Researcher: The target is a DUF2695 domain-containing protein from Campylobacter. Its site is a largely helical surface, rich in acidic residues, together with the C-terminal tail.

The target sequence is: MNAKSMEKSKRKEVLKAIKEKELAEFRQNLPMSEDKFIQLFEILDAQLHAHGCDHSLKLTEQILSNLDVKDVLSVLAWLEEQGGYCDCEVMANVEQKFEYLDEKLI

The starting binder, a nanobody, is: EVQLLESGGGLVQPGGSLRLSCAASGFEASDRFQSWVRQAPGKGPEWVSGIFWQIDMQYYADSVKGRFTISRDNSKNTLYLQMNSLRAEDTAVYYCARRGSRRRGRFGSFAYRGQGTLVTVSS

Predicted starting complex, target first:
């Protein structure tokens, strides 16, 4: 193993550790459980397909209320921080941050 | 390959009942949310009901709440829709549907559905 190959391996290890730490912080700061996010995305996708998006968080808010989320406004604010300013943006921009859960869905 | 087959439709009088079935094959029970969607003549699709199969949570459109019941038999990989107190406006082709995987390149989709089963509510 030459010096260039060992240096690339060390860089991969550092990048992996940084990503793992960033994911742990993301998971620690979620405004509701991961299960509720999975439920939100599955239900919202179905409702958007049937109703479309009116450029608000109307469907998202309705779903969160039906899921008995303790602080719906806090979750909506968090979604906006992540780039979800309307129902379709929640699916387009926020759901991808939960791709680490996709292994469980298969 | 994912395959969905709806059945149980037919002609029924207002106030009557029907039970629809959706037999599924080609996917694991790890798919967590399944839906019924209907399409009336000349209209776009309307989401009717959905079930989150692992935790047995059911959701309904306001237009069917209290009249329709969604359920699932995991041993048969079959989704049901019990429709009671049927009205003329319930006339539609009914489809069972599920979301495609985000990793498989489908976004915001009602990606898989069968050929549908026709429900006609007429006196």
């Amino acid at each position: 193993m030459n010096a260039k190959s060992m240096e690339k391996s060390k860089r991969k290890e550092v990048l992996k550790a940084i990503k793992e730490k960033e994911l742990a912080e993301f998971r620690q700061n979620l405004p509701m459980s991961e299960d509720k996010f999975i439920q939100l995305f599955e239900i919202l996708d179905a409702q958007l397909h049937a109703h479309g998006c009116d450029h608000s968080l109307k469907l998202t808010e309705q779903i969160l209320s039906n899921l008995d989320v303790k602080d719906v406004l806090s979750v909506l604010a968090w979604l906006e921080e992540q780039g979800g300013y309307c129902d379709c943006e929640v699916m387009a921009n926020v759901e991808q941050k939960f791709e680490y859960l996709d292994e469980k869905l298969i | 390959e994912v395959q969905l087959l709806e059945s149980g439709g037919g002609l029924v009088q207002p106030g009557g009942s029907l039970r629809l079935s959706c037999a599924a094959s080609g996917f694991e029970a790890s798919d967590r949310f399944q839906s019924w969607v209907r399409q009336a003549p000349g209209k776009g699709p309307e989401w009717v009901s959905g079930i989150f199969w692992q935790i047995d949570m059911q959701y309904y459109a306001d237009s069917v709440k209290g009249r329709f019941t969604i359920s699932r038999d995991n041993s048969k990989n079959t989704l049901y829709l019990q429709m009671n107190s049927l009205r003329a406006e319930d006339t539609a082709v009914y489809y069972c549907a599920r979301r495609g995987s985000r990793r498989r390149g489908r976004f915001g989709s009602f990606a898989y559905r069968g050929q549908g089963t026709l429900v006609t509510v007429s006196s």

Numbering runs sequentially along each chain, without an antibody scheme. What is each candidate judged against?

Modeller: The template, meaning the best design so far, on which its edits are made. None of these binders has been made or assayed, so structures and outcomes alike are predictions.

Researcher: Take S35G/F107T. Ser35 in CDR1 grazes target Ala46, and Phe107 in CDR3 rests on target Met91 and Ala92. Is the pair expected to enhance or reduce affinity?

Modeller: It is expected to reduce it, and no reliable pose emerges. Losing the aromatic ring or loosening CDR1 could be responsible, but the edits cannot be separated.

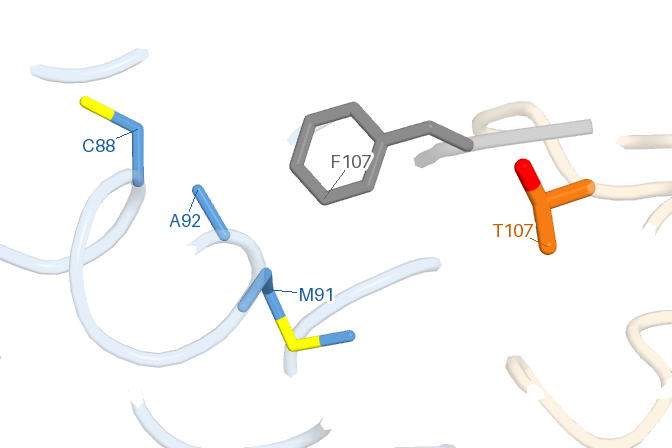
F107T overlaid on the template pose, with the old side chain gray, the new one orange, and target Cys88, Met91 and Ala92 blue. Here and below, any dashes link polar atoms that lie close in one sampled model; the text goes by what most predictions agree on, which may be fewer bonds.

Researcher: Binder Phe33 lies against target Glu42 and Ile43, while Ser109 has a backbone hydrogen bond with target Asp45. Does F33H/S109R improve binding?

Modeller: No, it is a predicted regression, with uncertain contacts. A more polar ring may pack poorly, or arginine may crowd the loop.

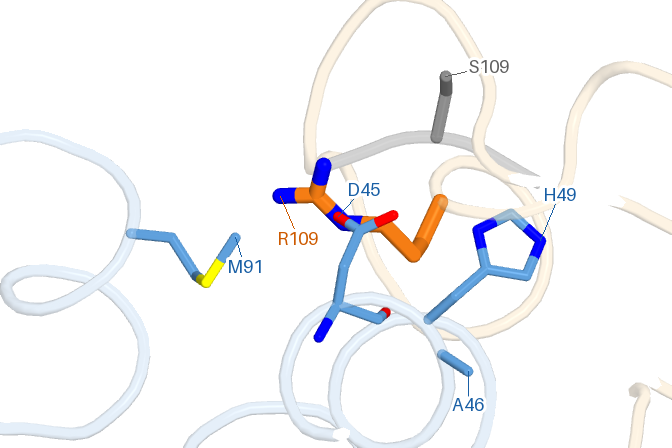
S109R overlaid on the template pose, near target Asp45, Ala46, His49 and Met91.

Researcher: Binder Arg32 touches target Leu105, and Ile55 in CDR2 touches target Gln39. Would you expect R32V/I55Y to destabilise the complex?

Modeller: No, stability likely stays about the same, so the template stands. Without a dependable pose, I cannot tell whether both edits are harmless or one offsets the other.

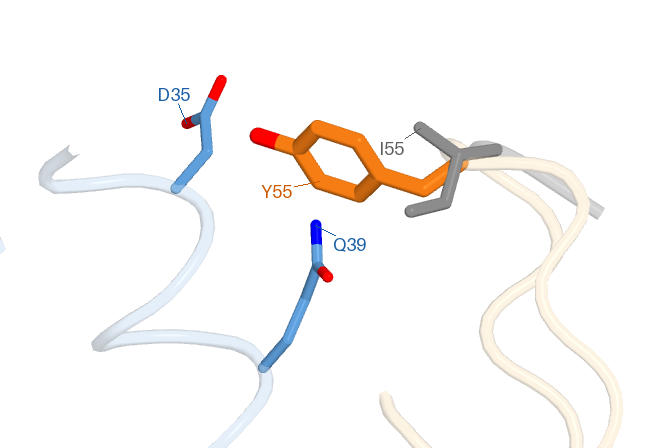
I55Y overlaid on the template pose, beside target Asp35 and Gln39.

Researcher: Binder Ser35 skims target Ala46, and Phe52 in CDR2 covers target Ile38, Gln39 and Glu42. True or false: with S35Y/F52Y, the binder no longer binds as well as the template.

Modeller: False; it is predicted to bind about as well, and is not adopted. Tyr35 finds no steady partner, while Tyr52 meets target Gln39 and Ile43. The pose shifts, bringing binder Met57 onto target Asn66 but breaking the salt bridge from binder Arg99 to target Glu42. Such trades may cancel out.

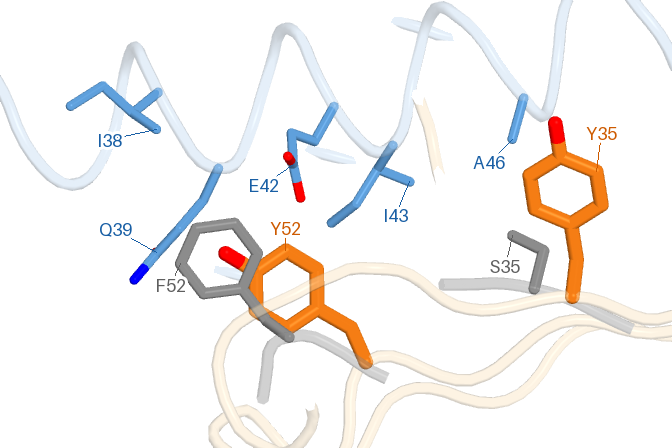
S35Y/F52Y with target Ile38, Gln39, Glu42, Ile43 and Ala46.

Researcher: R32Q/F33L replaces the CDR1 neighbours that contact target Leu105, Glu42 and Ile43. Should that raise or lower affinity?

Modeller: It is expected to lower it. The new arrangement is unclear, though losing either a positive charge or a flat ring could matter against this acidic helix.

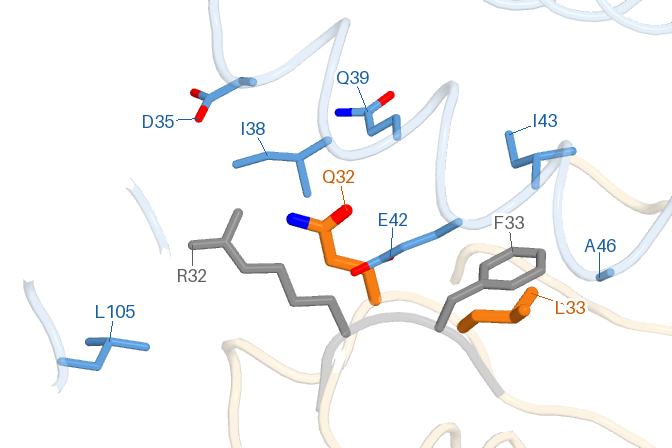
R32Q/F33L with target residues including Glu42, Ile43 and Leu105.

Researcher: Gly105 in CDR3 has no lasting contact with the target. Does G105R represent an improvement?

Modeller: Yes, a predicted improvement, and it becomes the template. Arg105 forms a salt bridge with target Glu95. The pose shifts, and binder Phe33 gains a backbone hydrogen bond with target Glu42, while binder Arg99 loses its bridge to that residue. The benefit could come from charge pairing, or from replacing a flexible glycine and so restraining the loop.

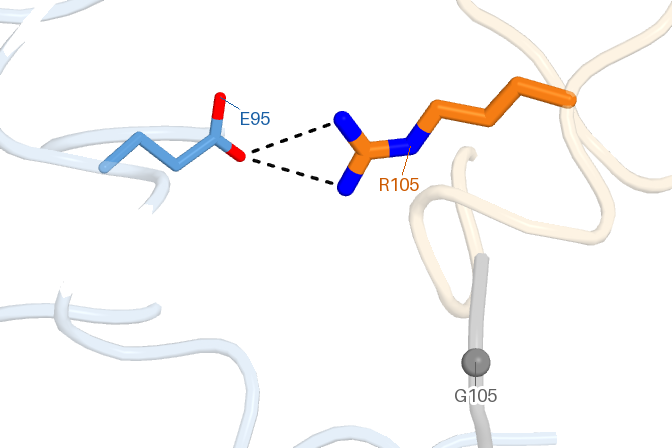
G105R beside target Glu95, with the previous binder overlaid on the new pose.

Researcher: In this template, binder Phe107 no longer holds a steady contact. Would F107Y destabilise the complex?

Modeller: No, stability is likely unchanged, and the edit is not kept. Tyr107 also lacks a partner, so its hydroxyl seems to have little to offer.

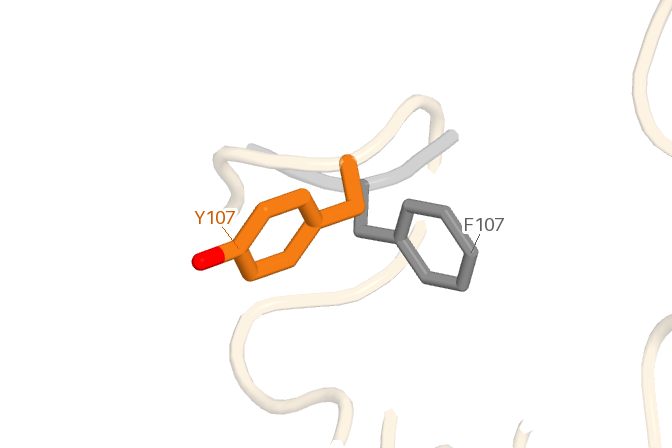
F107Y, with no target residue close enough to draw.

Researcher: Asp31 in CDR1 has no regular partner, but Arg32 now forms a salt bridge with target Glu42 and touches target Leu105. True or false: D31S/R32Y binds less well than the template.

Modeller: True, far less well in the prediction, with no trustworthy pose. Tyrosine cannot supply the salt bridge, which is a plausible cause, although Asp31 might also support the loop.

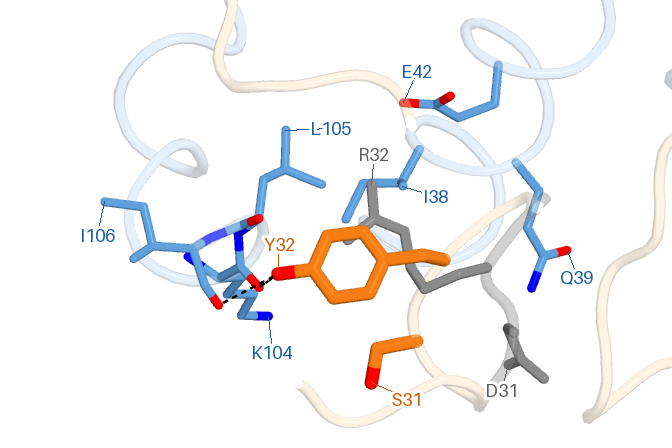
D31S/R32Y with target residues including Glu42, Lys104, Leu105 and Ile106.

Researcher: D31S/G100R pairs that same Asp31 edit with one at Gly100 in CDR3, which brushes target Leu105 and Ile106. Is it expected to enhance or reduce affinity?

Modeller: Expected to reduce it greatly. The binder cannot be placed confidently. Position 100 may need glycine's small size or flexibility, but D31S appears in both of these candidates and remains a suspect.

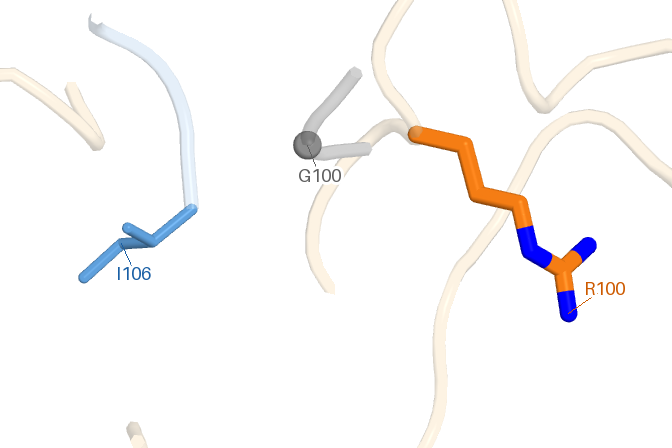
G100R overlaid on the template pose, beside target Ile106.

Researcher: Tyr59 in CDR2 leans on target Ile43 and Gln47. Arg102 in CDR3 pairs with target Glu95 and Glu99 and touches target Gln96. Is Y59Q/R102N an improvement?

Modeller: No, a large predicted regression, and its contacts are unresolved. Neutral asparagine cannot replace the salt bridges, and glutamine gives up a ring, so either loss could contribute.

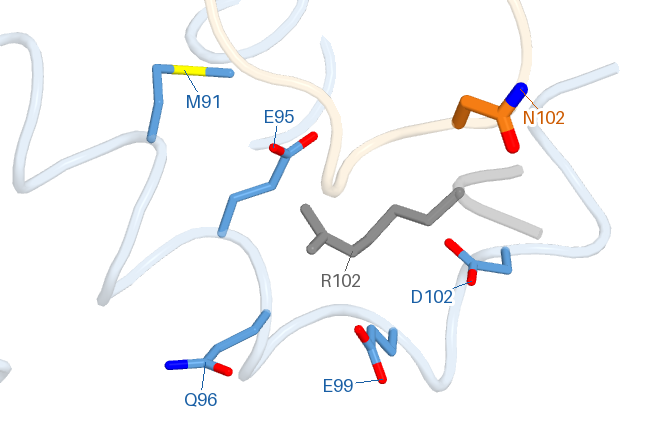
R102N with target Met91, Glu95, Gln96, Glu99 and Asp102.

Researcher: Binder Ile55 now only grazes target Leu67, and Gly100 lightly touches the target's tail. Would you expect I55D/G100E to destabilise the complex?

Modeller: Yes, it is likely destabilised. There is no firm pose to inspect, but added carboxylates may be repelled by the acidic site, and glycine may again be missed.

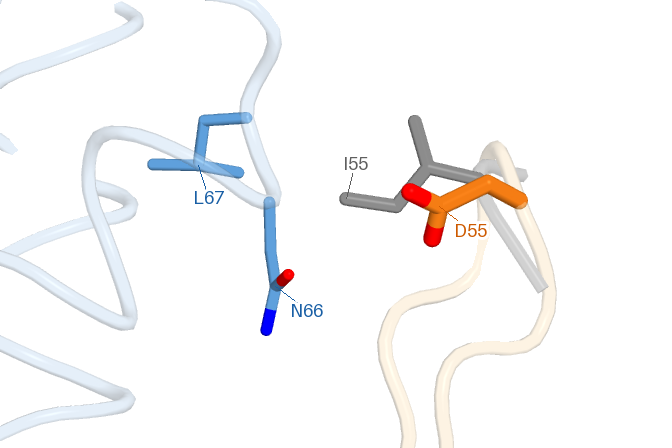
I55D overlaid on the template pose, near target Asn66 and Leu67.

Researcher: Binder Phe33 sits against target Glu42, Ile43 and Ala46, with a backbone hydrogen bond to the glutamate. True or false: F33H alone weakens binding.

Modeller: True, predicted binding is much weaker. No convincing pose remains, but this edit isolates the position. Histidine is smaller and more polar, so it probably covers that hydrophobic patch less well.

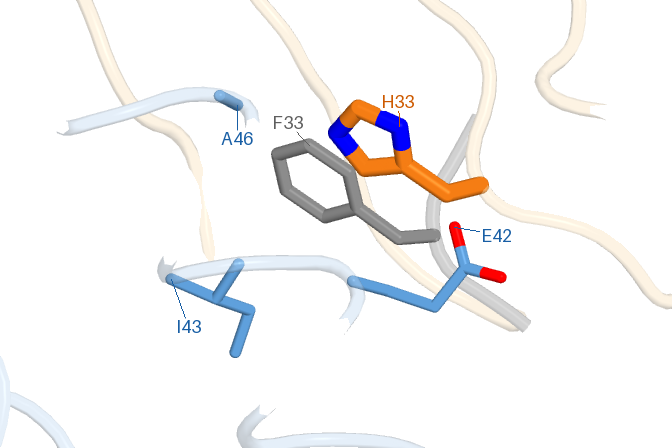
F33H with target Glu42, Ile43 and Ala46.

Researcher: R32Q alone replaces the arginine that pairs with target Glu42 and rests on target Leu105. Is it affinity-enhancing or affinity-reducing?

Modeller: Expected to be reducing, with the new contacts uncertain. Glutamine can still hydrogen-bond, so the lost charge or reach probably matters. The tolerated R32V/I55Y belongs to the starting design, where Arg32 lacks this salt bridge.

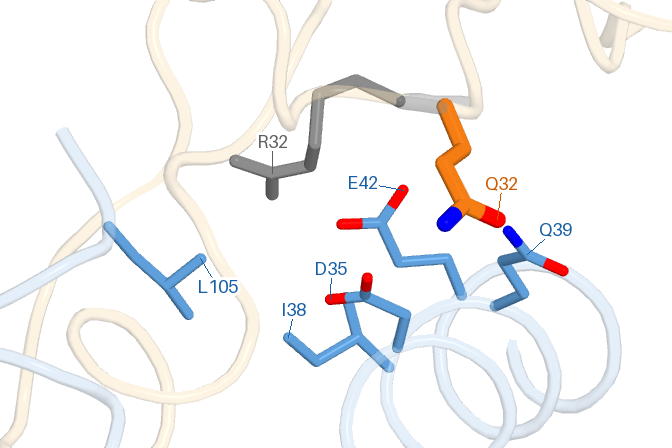
R32Q overlaid on the template pose, with target residues including Ile38, Glu42 and Leu105.

Researcher: R105D reverses the charge of the binder arginine that pairs with target Glu95. Does it improve binding?

Modeller: No; predicted binding is neither better nor worse, and Arg105 stays. Asp105 has no steady contact, while binder Trp47 and Phe110 pick up target His49 and Ala46, respectively. The salt bridge therefore looks dispensable. G105R may help mainly by replacing glycine, or the new packing may compensate here.

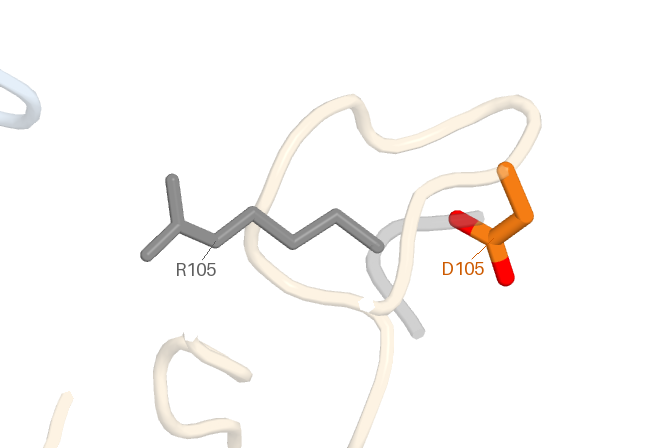
R105D, with the previous binder overlaid on the new pose and no target residue close enough to draw.

Researcher: Neither Phe110 nor Ala111, near the end of CDR3, steadily touches the target in this template. Would F110E/A111Y destabilise the complex?

Modeller: No, it is likely stabilised by a large margin, and this becomes the template. Tyr111 packs against target His49, while Glu110 has no steady partner. The pose shifts, bringing framework Pro45, Glu46 and Trp47 onto target Ala50, His51 and Gln47, respectively, although some earlier contacts go. The new ring contact and broader framework surface could explain the gain, but neither edit can take sole credit.

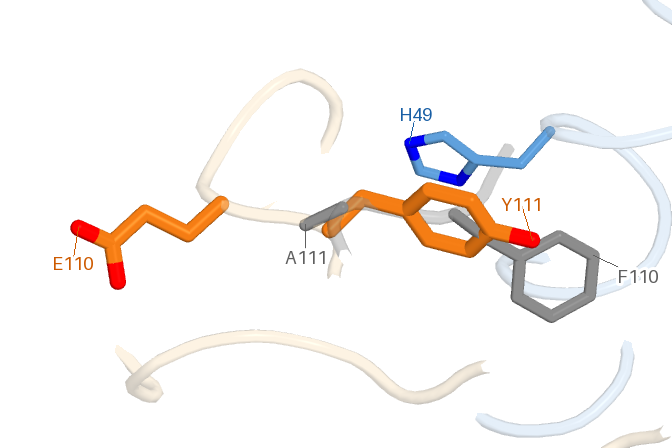
F110E/A111Y with target His49, the previous binder overlaid on the new pose.

Researcher: Binder Phe52 now covers target Gln39, Glu42 and Ile43, and Arg106 in CDR3 forms salt bridges with target Glu95 and Asp102. True or false: F52T/R106H binds less well than the template.

Modeller: True, it is predicted to bind far less well. In a shifted pose, Thr52 loses steady contact, and binder Arg99 lets go of target Asp45. His106 nestles among target Phe41, Asp45 and Met91 and hydrogen-bonds to target Glu42 and Glu95. These new contacts apparently cannot make up for the lost ring packing and salt bridges.

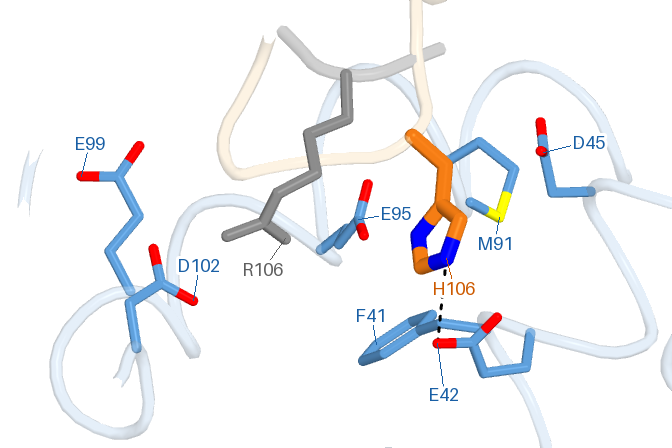
R106H with target residues including Phe41, Glu42, Asp45, Met91 and Glu95.

Researcher: Binder Ser35 still only just reaches target Ala46. Is S35R expected to enhance or reduce affinity?

Modeller: Expected to reduce it sharply, leaving no reliable pose. Size alone is a doubtful explanation, since tyrosine is tolerated in S35Y/F52Y on the starting design. Arginine may instead bury a charge where it cannot pair well, even on an acidic target.

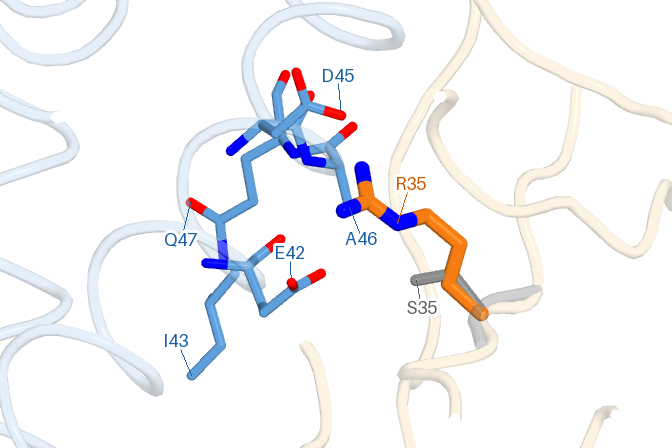
S35R overlaid on the template pose, near target Glu42, Ile43, Asp45, Ala46 and Gln47.

Researcher: Binder Tyr59 now contacts target Ile43 and Leu67, while Phe107 has no consistent partner. Does Y59H/F107L represent an improvement?

Modeller: Yes, a predicted improvement, and both edits enter the template. His59 keeps only the contact with target Ile43, and Leu107 remains unengaged. Elsewhere, binder Arg32 and Arg102 settle against target Asp102, and Arg102 gains a salt bridge with target Glu99. Smaller side chains may let the loops seat better, but the edited residues' own contacts do not explain the gain.

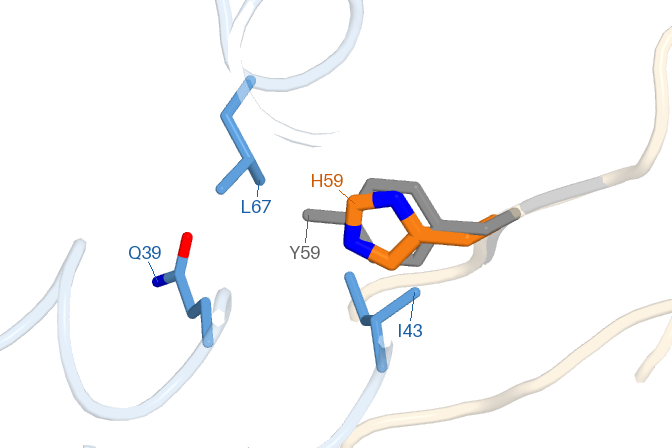
Y59H with target Gln39, Ile43 and Leu67.

Researcher: Gln54 in CDR2 makes glancing contact with target Leu105. Would you expect Q54E to destabilise the complex?

Modeller: Yes, it is likely destabilised, so Gln54 stays. Glu54 merely brushes target Ile106, and binder Arg32 loses its packing on target Asp102 and its hydrogen bond to that residue's backbone. The added negative charge may disturb how the arginine holds the tail.

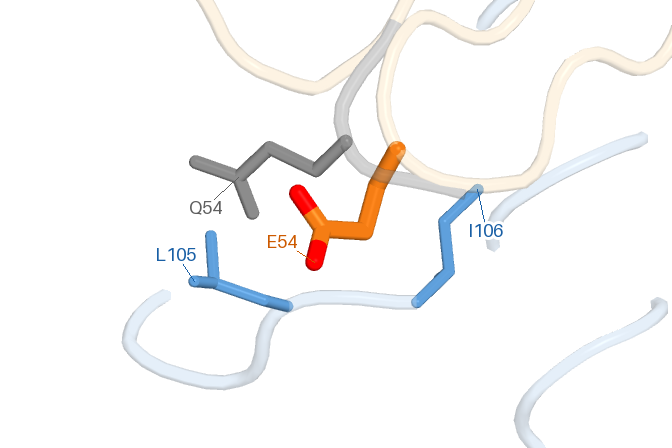
Q54E with target Leu105 and Ile106.

Researcher: Which design comes out best overall?

Modeller: The one carrying Y59H/G105R/F107L/F110E/A111Y. It is predicted to bind far better than the start, and its interface is modelled with confidence.

Its sequence is: EVQLLESGGGLVQPGGSLRLSCAASGFEASDRFQSWVRQAPGKGPEWVSGIFWQIDMQHYADSVKGRFTISRDNSKNTLYLQMNSLRAEDTAVYYCARRGSRRRRRLGSEYYRGQGTLVTVSS

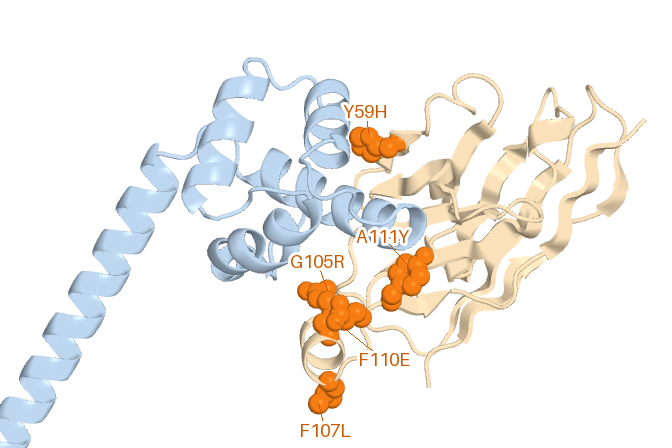
The whole final complex, with the target pale blue, the binder pale orange and side chains that differ from the start as orange spheres.

Researcher: What does this target want from a binder?

Modeller: The predictions favor aromatic rings along the target helix from Gln39 to His49, supplied by binder Phe33, Trp47, Phe52 and Tyr111, with framework Pro45 and Glu46 extending the surface. Phe33 has the clearest individual support. Tyr111 is favored together with Glu110, and His59 together with Leu107.

They also favor arginines placed to meet the target's acids. Binder Arg32 pairs with target Glu42 and hydrogen-bonds to the backbone around the start of the tail. Binder Arg99 reaches target Glu42, Asp45 and Glu95, and binder Arg102 reaches target Glu99 and Asp102. At binder position 105, replacing glycine seems to matter more than charge.

On the binder, the predictions argue against histidine at 33, glutamine at 32, arginine at 35 and glutamate at 54. Less directly, from paired edits, they advise against replacing Phe52, Gly100, Arg102 or Arg106.